The target is a NADAR domain-containing protein from Cyanobacteriota.

Target sequence: MAIYFYKADQPYGCFSNFSPHPVTIDGKQWPTVEHYYQAHKLLGTPDQPLMEMIRQVATPEEAAAIGRDRARTIRADWKTAKRSVMWRGVLTKFLTHLDLQQTLLKTGEEWLIEDSPRDYYWGCGKDGSGQNELGKMLMQVRTQIRNEISQTQRDRID

Starting nanobody (VHH) sequence: EVQLLESGGGLVQPGGSLRLSCAASGFEIDYFEMSWVRQAPGKGPEWVSGIDGGGDSTYYARSVKGRFTISRDNSKNTLYLQMNSLRAEDTAVYYCARKGLPLPLLGLRGGVLYRGQGTLVTVSS

Modelled complex:
């Protein structure tokens, strides 16, 4: 069985980067993971000053519009850096928001799939052929939290 | 299951060099801050070097800066420590380490530290 998620206001919408779950990273609060992700496309570029504008906009839709504008200069290493950027945002979200952590753990061993019709890297795309890297990343967060629990239990057993 | 396996230690003369390796499994090495810690005979553990997750920022203890270089190869999921200009005081068991997740509501006091069994470096004439 698989759990499909996409819109923040639907079942399992809390797994979406658009969900209103703030994260604090390097001493700055970001309203959503999407704000954080879109801003960090611009780090080290001439558009770096726009990162603060992205952090300050009210909605993840606004953040995405600024970050996706064709006029933006995207950091040269983005193709490889985006996984680590997303990881830090997603991990922080699930470590910060304990109700989300519990929801994630309750998914058991289910496959988690971002049902994004347009995103073939992070989501499954319209035809389901996408890489689903966000879903894979959520499943990895779930695994790492379980590893902590298991390691703690082993440390307590003589 | 998180596992770390150190290798590359041995006996070396003062002024010599060694390269330590740490093969990681159960997690992606580029997602976490990784570090090297050493423990000399009869002493407590000493942090040696660290490398940020996702970035290439590296950090060194004052006693090794300029002589040691931390690096990683994400395709091999492996952390390295290049040690040059070795001195007798570098003699220790060297461990690679990853910090656990901050999960205090799960009873994880002080954070779980993942490390391997270590690899012995002896610097001696």
């Amino acid at each position: 069985m698989a759990i499909y998620f996409y819109k923040a206001d639907q079942p399992y919408g809390c797994f979406s980067n658009f969900s209103p779950h703030p994260v604090t990273i390097d001493g700055k609060q970001w309203p959503t993971v999407e704000h954080y992700y879109q801003a960090h496309k611009l780090l080290g570029t001439p558009d770096q000053p726009l990162m603060e504008m992205i952090r300050q906009v009210a909605t993840p839709e606004e953040a995405a519009a600024i970050g996706r504008d064709r006029a933006r200069t995207i950091r040269a290493d983005w193709k490889t850096a985006k996984r680590s950027v997303m990881w830090r945002g997603v991990l922080t979200k699930f470590l910060t928001h304990l109700d989300l952590q519990q929801t994630l753990l309750k998914t058991g061993e289910e496959w988690l799939i971002e049902d994004s019709p347009r995103d073939y890297y992070w989501g499954c795309g319209k035809d389901g052929s996408g890489q689903n890297e966000l879903g894979k990343m959520l499943m990895q967060v779930r695994t790492q939290i379980r590893n902590e629990i298991s390691q703690t239990q082993r440390d307590r057993i003589d | 299951e998180v596992q770390l396996l150190e290798s590359g230690g041995g006996l070396v003369q003062p002024g010599g060099s060694l390269r330590l390796s740490c093969a990681a499994s159960g997690f992606e090495i580029d997602y976490f801050e990784m570090s090297w810690v050493r423990q000399a005979p009869g002493k407590g553990p000493e942090w040696v070097s660290g490398i940020d997750g996702g970035g290439d920022s590296t950090y060194y203890a004052r006693s090794v800066k300029g002589r040691f270089t931390i690096s990683r190869d994400n395709s091999k999921n492996t952390l390295y420590l290049q040690m040059n200009s070795l001195r007798a005081e570098d003699t220790a068991v060297y461990y690679c380490a990853r910090k656990g997740l901050p999960l205090p509501l799960l009873g994880l006091r002080g954070g779980v530290l993942y490390r391997g069994q270590g690899t012995l470096v002896t610097v001696s004439s």

All structures and effects on binding described here are computed predictions that have not been tested experimentally.

The first candidate changes binder Leu103 to Ile and Tyr114 to Asp, both in CDR3, and ranks far worse than the start. Leu103 originally lies against target Leu95, Ile145 and Glu148, while Tyr114 hydrogen-bonds to that glutamate and touches target Gln151. The candidate cannot be placed reliably on the target. Repulsion between the new aspartate and Glu148 is plausible, but the substitutions are not tested separately.

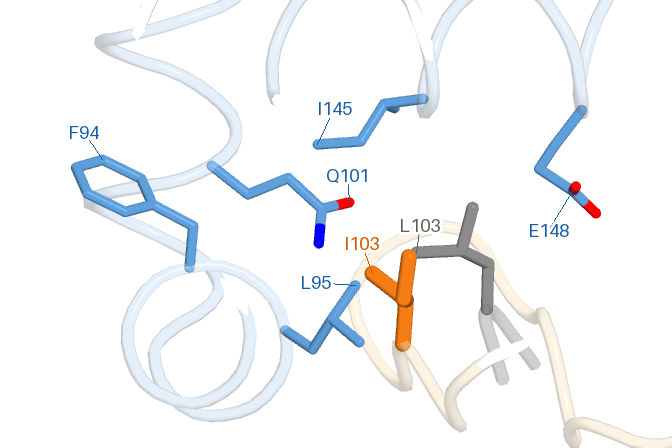
Leu103 to Ile, overlaid on the earlier pose, with the old side chain gray, the new one orange, and target residues including Leu95, Ile145 and Glu148 blue. Each close-up shows one of several predicted models, with close polar atoms joined by dashes; the description keeps to bonds found in a majority of the models.

With Gly54 to Tyr in CDR2 and Gly100 to Lys in CDR3, the modelled interface improves. Gly54 only grazes target Ser84, whereas tyrosine hydrogen-bonds to target Arg83 and rests against Arg83, Trp87 and Met137. Binder position 100 makes marginal contact before and after, so the ring seems the likelier contributor. The nanobody shifts, bringing its Val2 onto target Gln151 and breaking the salt bridge from its Glu28 to target Arg83. Both substitutions enter the running best.

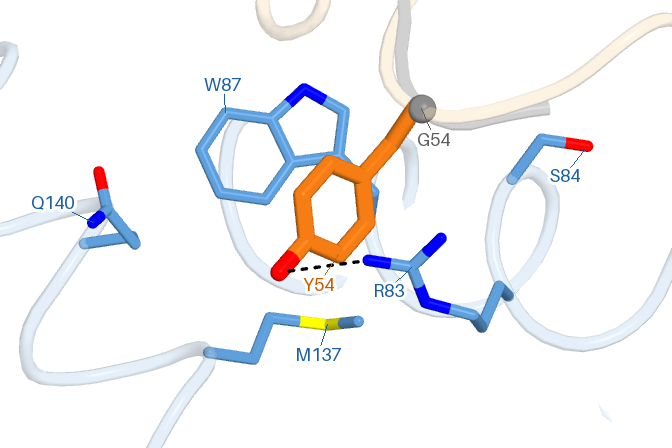
Gly54 to Tyr near target Arg83, Trp87 and Met137, with the old binder overlaid on the new pose.

Tyr54 to Phe, paired with Val112 to Arg in CDR3, ranks better and gives the next running best. Phenylalanine gives up the hydrogen bond but keeps the ring's packing and adds target Ser84. Nearby, binder Asp52 gains a hydrogen bond to that serine, and binder Asp56 a salt bridge to target Arg83. Neither side chain at 112 engages the target consistently. A better-seated CDR2 may explain the gain, though the arginine could contribute indirectly.

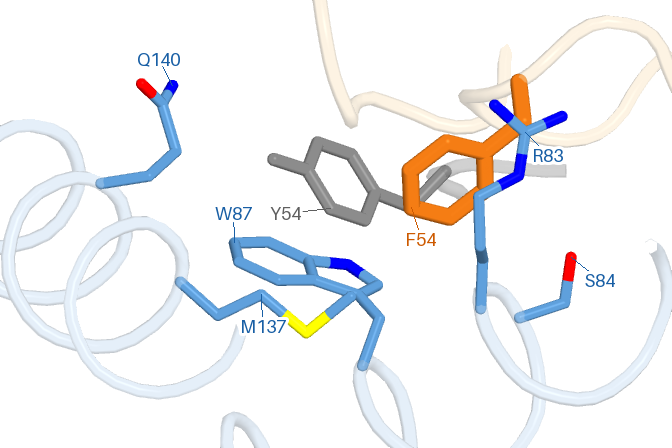
Tyr54 to Phe beside target Arg83, Ser84, Trp87 and Met137.

Predicted binding is far weaker with Phe32 to Thr in CDR1 and Leu101 to Tyr in CDR3. In the running best, Phe32 touches target Gln144, and Leu101 nestles among the target's helical residues Leu95, Gln144, Ile145 and Glu148. No dependable pose emerges for the candidate. Tyrosine may be too bulky or polar for the leucine's site, although either substitution could be responsible.

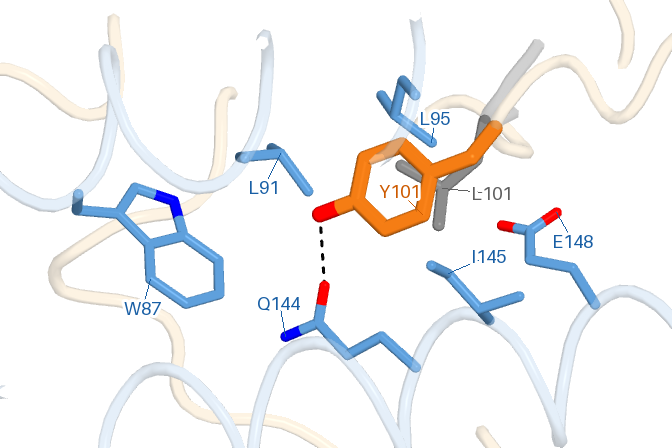
Leu101 to Tyr among target Leu95, Gln144, Ile145 and Glu148.

A candidate combining Phe54 to Glu with Arg98 to Lys in CDR3 ranks far worse. It removes the ring lying against target Trp87 and Met137 and shortens the side chain that forms a salt bridge with target Glu148. Its placement is too uncertain to assign new contacts. A carboxylate probably suits that largely nonpolar patch poorly, and lysine may not reproduce arginine's geometry.

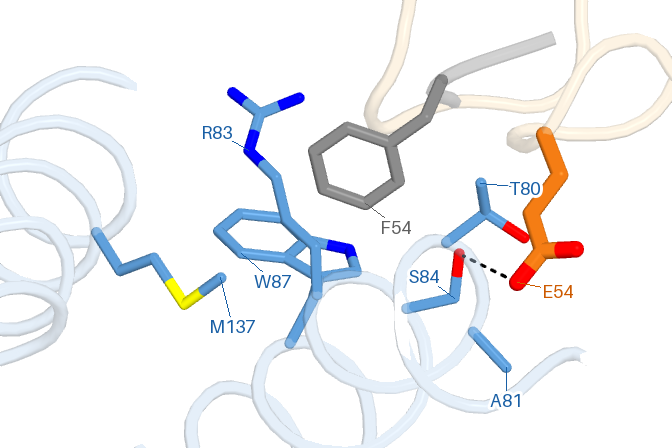
Phe54 to Glu near target Arg83, Ser84, Trp87 and Met137.

The modelled interface deteriorates with Phe54 to Gly and Asp56 to Gly. CDR2 loses its aromatic packing and its salt bridge to target Arg83, and Gly54 merely brushes target Ser84. The nanobody moves, and its Glu28 and Asp30 pair with that arginine instead, apparently without making up the loss.

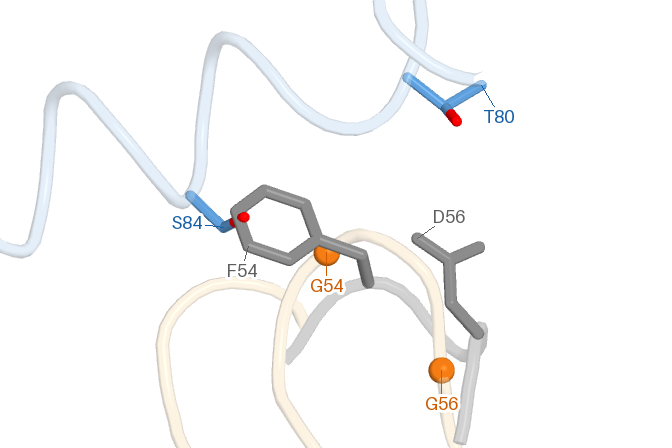
Phe54 to Gly and Asp56 to Gly near target Thr80 and Ser84, with the old binder overlaid on the new pose.

Phe54 to Gly alone also ranks worse than the running best, isolating the value of this side chain. The pose again shifts, and binder Asp52 and Asp56 lose their bonds to target Ser84 and Arg83 even though both aspartates remain. The ring thus appears both to supply packing and to hold its polar neighbours within reach of their partners.

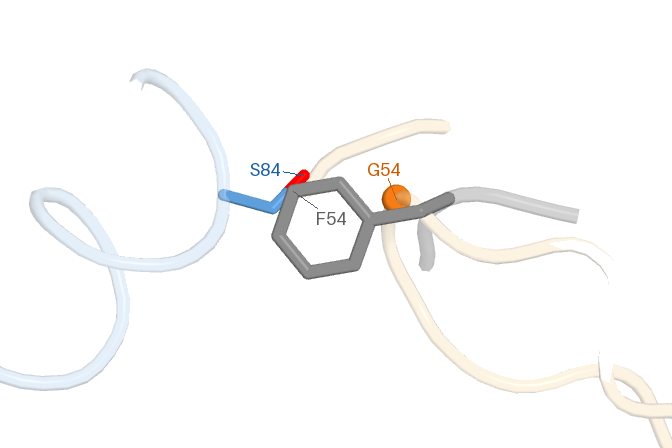
Phe54 to Gly beside target Ser84, with the old binder overlaid on the new pose.

In CDR3, Leu106 to Glu together with Arg112 to Val weakens predicted binding. Leu106 lies against target Ile149 and Thr152 and makes a backbone hydrogen bond to target Arg156. Glutamate replaces these with a salt bridge to Arg156, which may not repay the lost nonpolar contact. Position 112 still has no consistent partner, but binder Asp52 and Asp56 lose their polar contacts, so the cause need not be local.

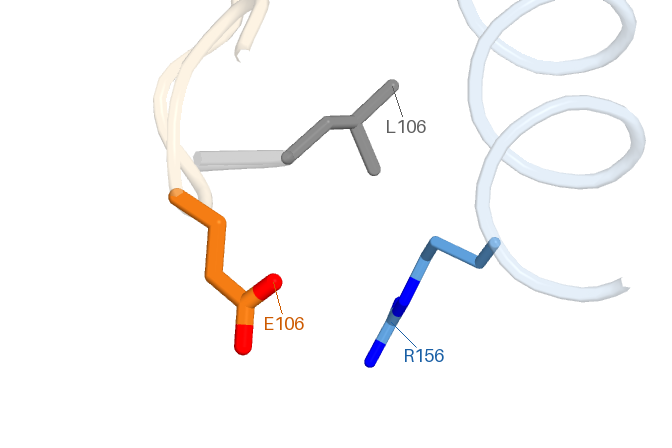
Leu106 to Glu beside target Arg156, with the old binder overlaid on the new pose.

The next candidate carries Phe54 to Ile and Asp56 to Asn, and ranks worse. In an altered pose, isoleucine sits against target Ser84, Val85 and Arg88, no longer touching Trp87 or Met137. Neutral asparagine cannot keep the salt bridge to target Arg83. Hydrophobicity alone may be insufficient at binder position 54, although the lost charge confounds the comparison.

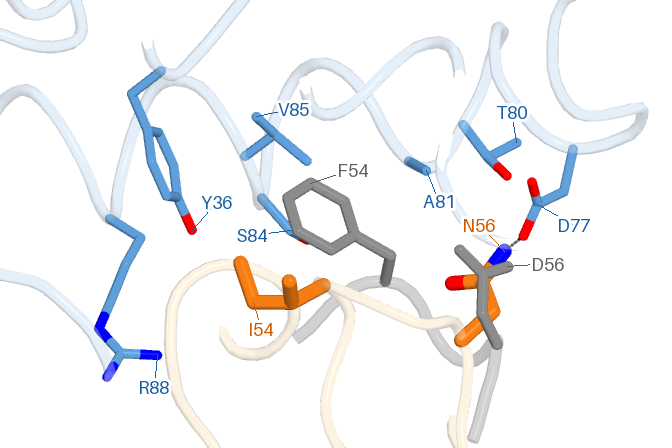
Phe54 to Ile and Asp56 to Asn near target Asp77, Ser84, Val85 and Arg88, with the old binder overlaid on the new pose.

When Tyr31 to Phe in CDR1 accompanies Leu106 to Val, the modelled interface deteriorates sharply. Phe31 preserves the packing against target Trp87 and Gln140 and the backbone hydrogen bond to Trp87, so its contacts reveal no cost of removing the hydroxyl. The shorter valine loses target Ile149 and Arg156 and scarcely reaches Thr152. The bonds from binder Asp52 and Asp56 also disappear, and a new salt bridge between binder Lys100 and target Asp155 does not appear to compensate.

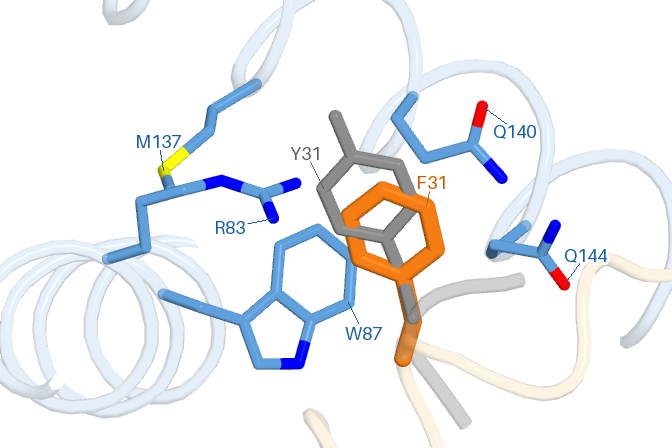
Tyr31 to Phe near target Trp87 and Gln140.

A single CDR3 substitution, Leu105 to Tyr, makes predicted binding stronger. Leucine touches only target Leu98; tyrosine retains that contact and extends to target Gln101, packing against it and forming a hydrogen bond. A ring with a polar tip seems well matched to this pairing of a nonpolar residue and an amide. Binder Asp30 also gains a backbone hydrogen bond to target Gln140. Tyr105 is carried forward in the running best.

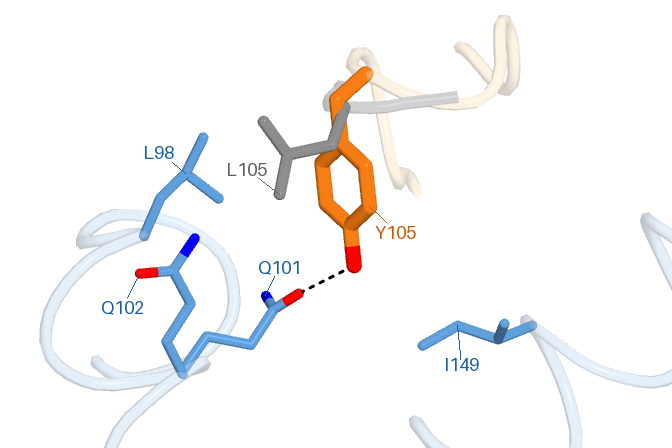
Leu105 to Tyr beside target Leu98 and Gln101.

Combining Tyr31 to Phe with Phe54 to Leu gives a candidate that ranks far worse. Leucine keeps target Arg83, Ser84 and Trp87 but misses Met137, and binder Asp30, Asp52 and Asp56 lose their polar contacts. Phe31 again keeps the tyrosine's contacts. Both candidates containing it fare very poorly, suggesting that the hydroxyl matters, but neither isolates it and the contacts offer no explanation.

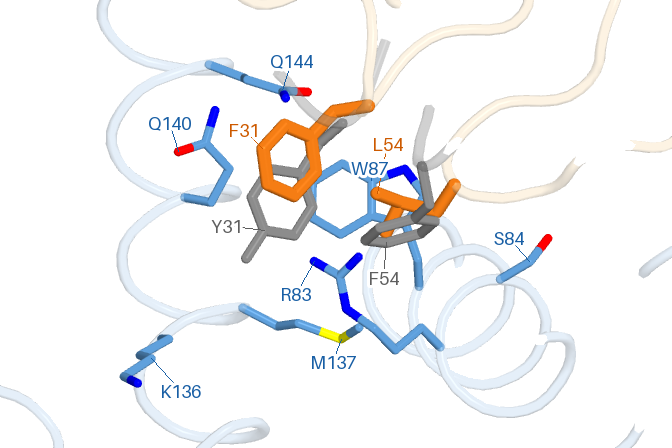
Tyr31 to Phe and Phe54 to Leu near target Arg83, Trp87, Met137 and Gln140.

Predicted binding is weaker with Leu101 to Ile and Tyr105 to Gln. Isoleucine, which branches closer to the backbone, loses target Ile145. Glutamine still touches target Leu98 and hydrogen-bonds to Gln101, but lacks the ring's packing against the latter. Either loss of close fit could account for the result.

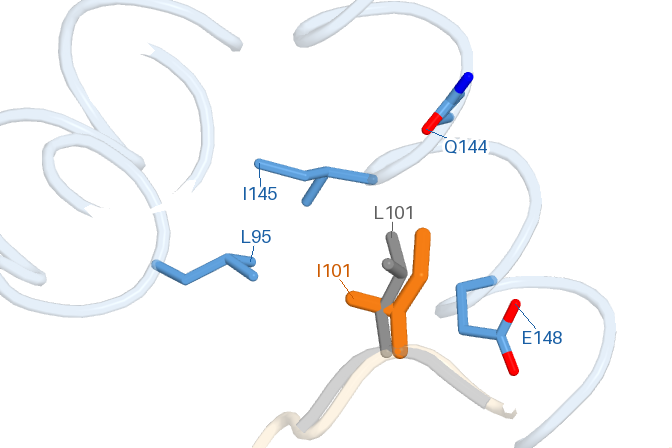
Leu101 to Ile among target Leu95, Gln144, Ile145 and Glu148.

The candidate with Tyr31 to Trp and Leu101 to His ranks far worse. It has no trustworthy pose, so only the old contacts offer guidance. Tryptophan may crowd the tyrosine's space beside target Trp87 and Gln140, while histidine would put a polar ring where leucine meets the nonpolar target residues Leu95 and Ile145.

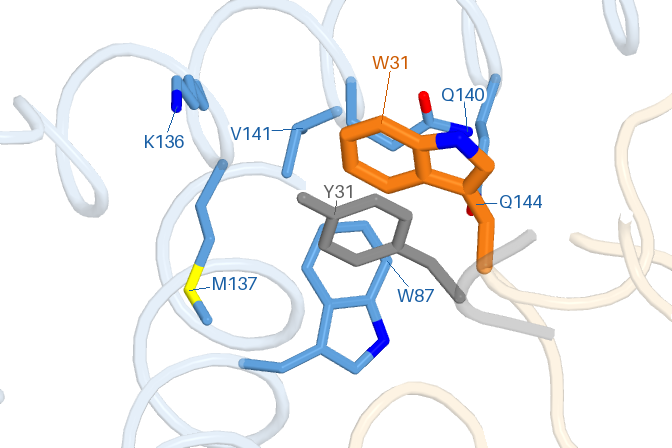
Tyr31 to Trp, overlaid on the earlier pose, near target Trp87, Met137 and Gln140.

Phe32 to Thr with Phe54 to Trp leaves predicted binding about the same, and the running best is retained. Threonine replaces packing against target Gln144 with a hydrogen bond, while tryptophan covers the same target residues as Phe54. This suggests that position 54 accepts a larger aromatic ring. It also points to Leu101 to Tyr as the likelier problem in the earlier candidate containing Thr32.

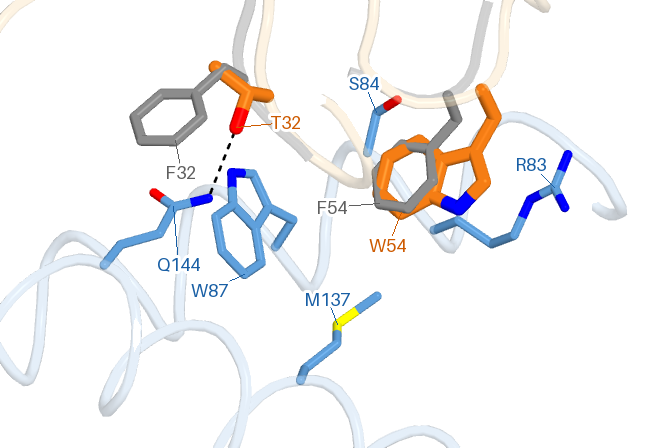
Phe54 to Trp and Phe32 to Thr near target Arg83, Trp87, Met137 and Gln144.

With Leu101 to Phe and Tyr105 to Pro, the modelled interface deteriorates greatly. Phenylalanine reaches target Leu91 but loses Gln144 and Ile145, and proline keeps none of the tyrosine's hold on target Leu98 and Gln101. The nanobody shifts, separating its Glu1 and Val2 from target Arg154 and Gln151. Extra bulk at 101 and a constrained backbone at 105 could each disturb CDR3.

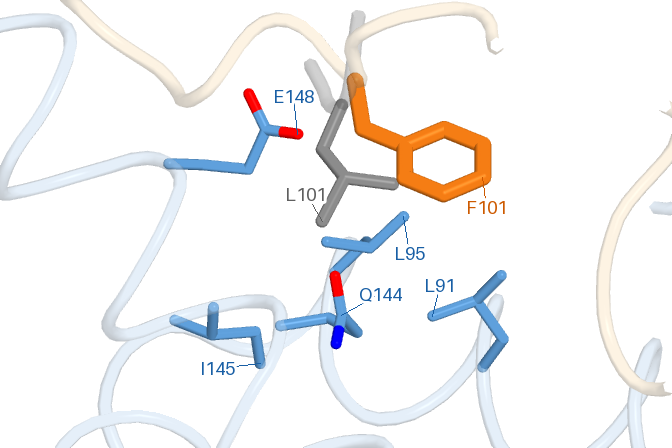
Leu101 to Phe among target Leu91, Leu95, Gln144, Ile145 and Glu148.

The best design overall ranks far better than the start and has a confidently predicted interface. It differs from the start by Gly54 to Phe, Gly100 to Lys, Leu105 to Tyr and Val112 to Arg.

Final nanobody sequence: EVQLLESGGGLVQPGGSLRLSCAASGFEIDYFEMSWVRQAPGKGPEWVSGIDGFGDSTYYARSVKGRFTISRDNSKNTLYLQMNSLRAEDTAVYYCARKKLPLPYLGLRGGRLYRGQGTLVTVSS

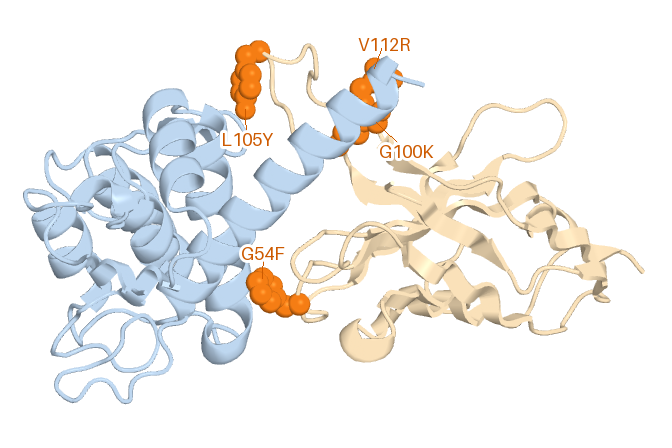
The whole final complex, with the target pale blue, the binder pale orange and the side chains that differ from the start as orange spheres.

The predictions favor a binder that lays aromatic rings on separate patches of the target's helices. Binder position 54 is best served by phenylalanine, or apparently tryptophan, against target Arg83, Ser84, Trp87 and Met137, and position 105 by tyrosine against target Leu98 and Gln101. Single substitutions support both Phe54 and Tyr105. Paired substitutions argue less directly for keeping binder Leu101 against target Leu95 and Ile145, binder Leu106 against target Ile149 and Thr152, and binder Tyr31 against target Trp87 and Gln140.

Around this packing, the favored design pairs its Asp52 and Asp56 with target Ser84 and Arg83, and its Arg98 and Tyr114 with target Glu148. Binder position 32 seems to tolerate threonine, while Lys100 and Arg112 have no established contribution of their own. The predictions disfavor candidates with glycine, aliphatic or acidic residues at 54, rings or isoleucine at 101, or replacements for Tyr31, and those that give up packing at 105 or 106, even when a hydrogen bond or salt bridge remains at the site.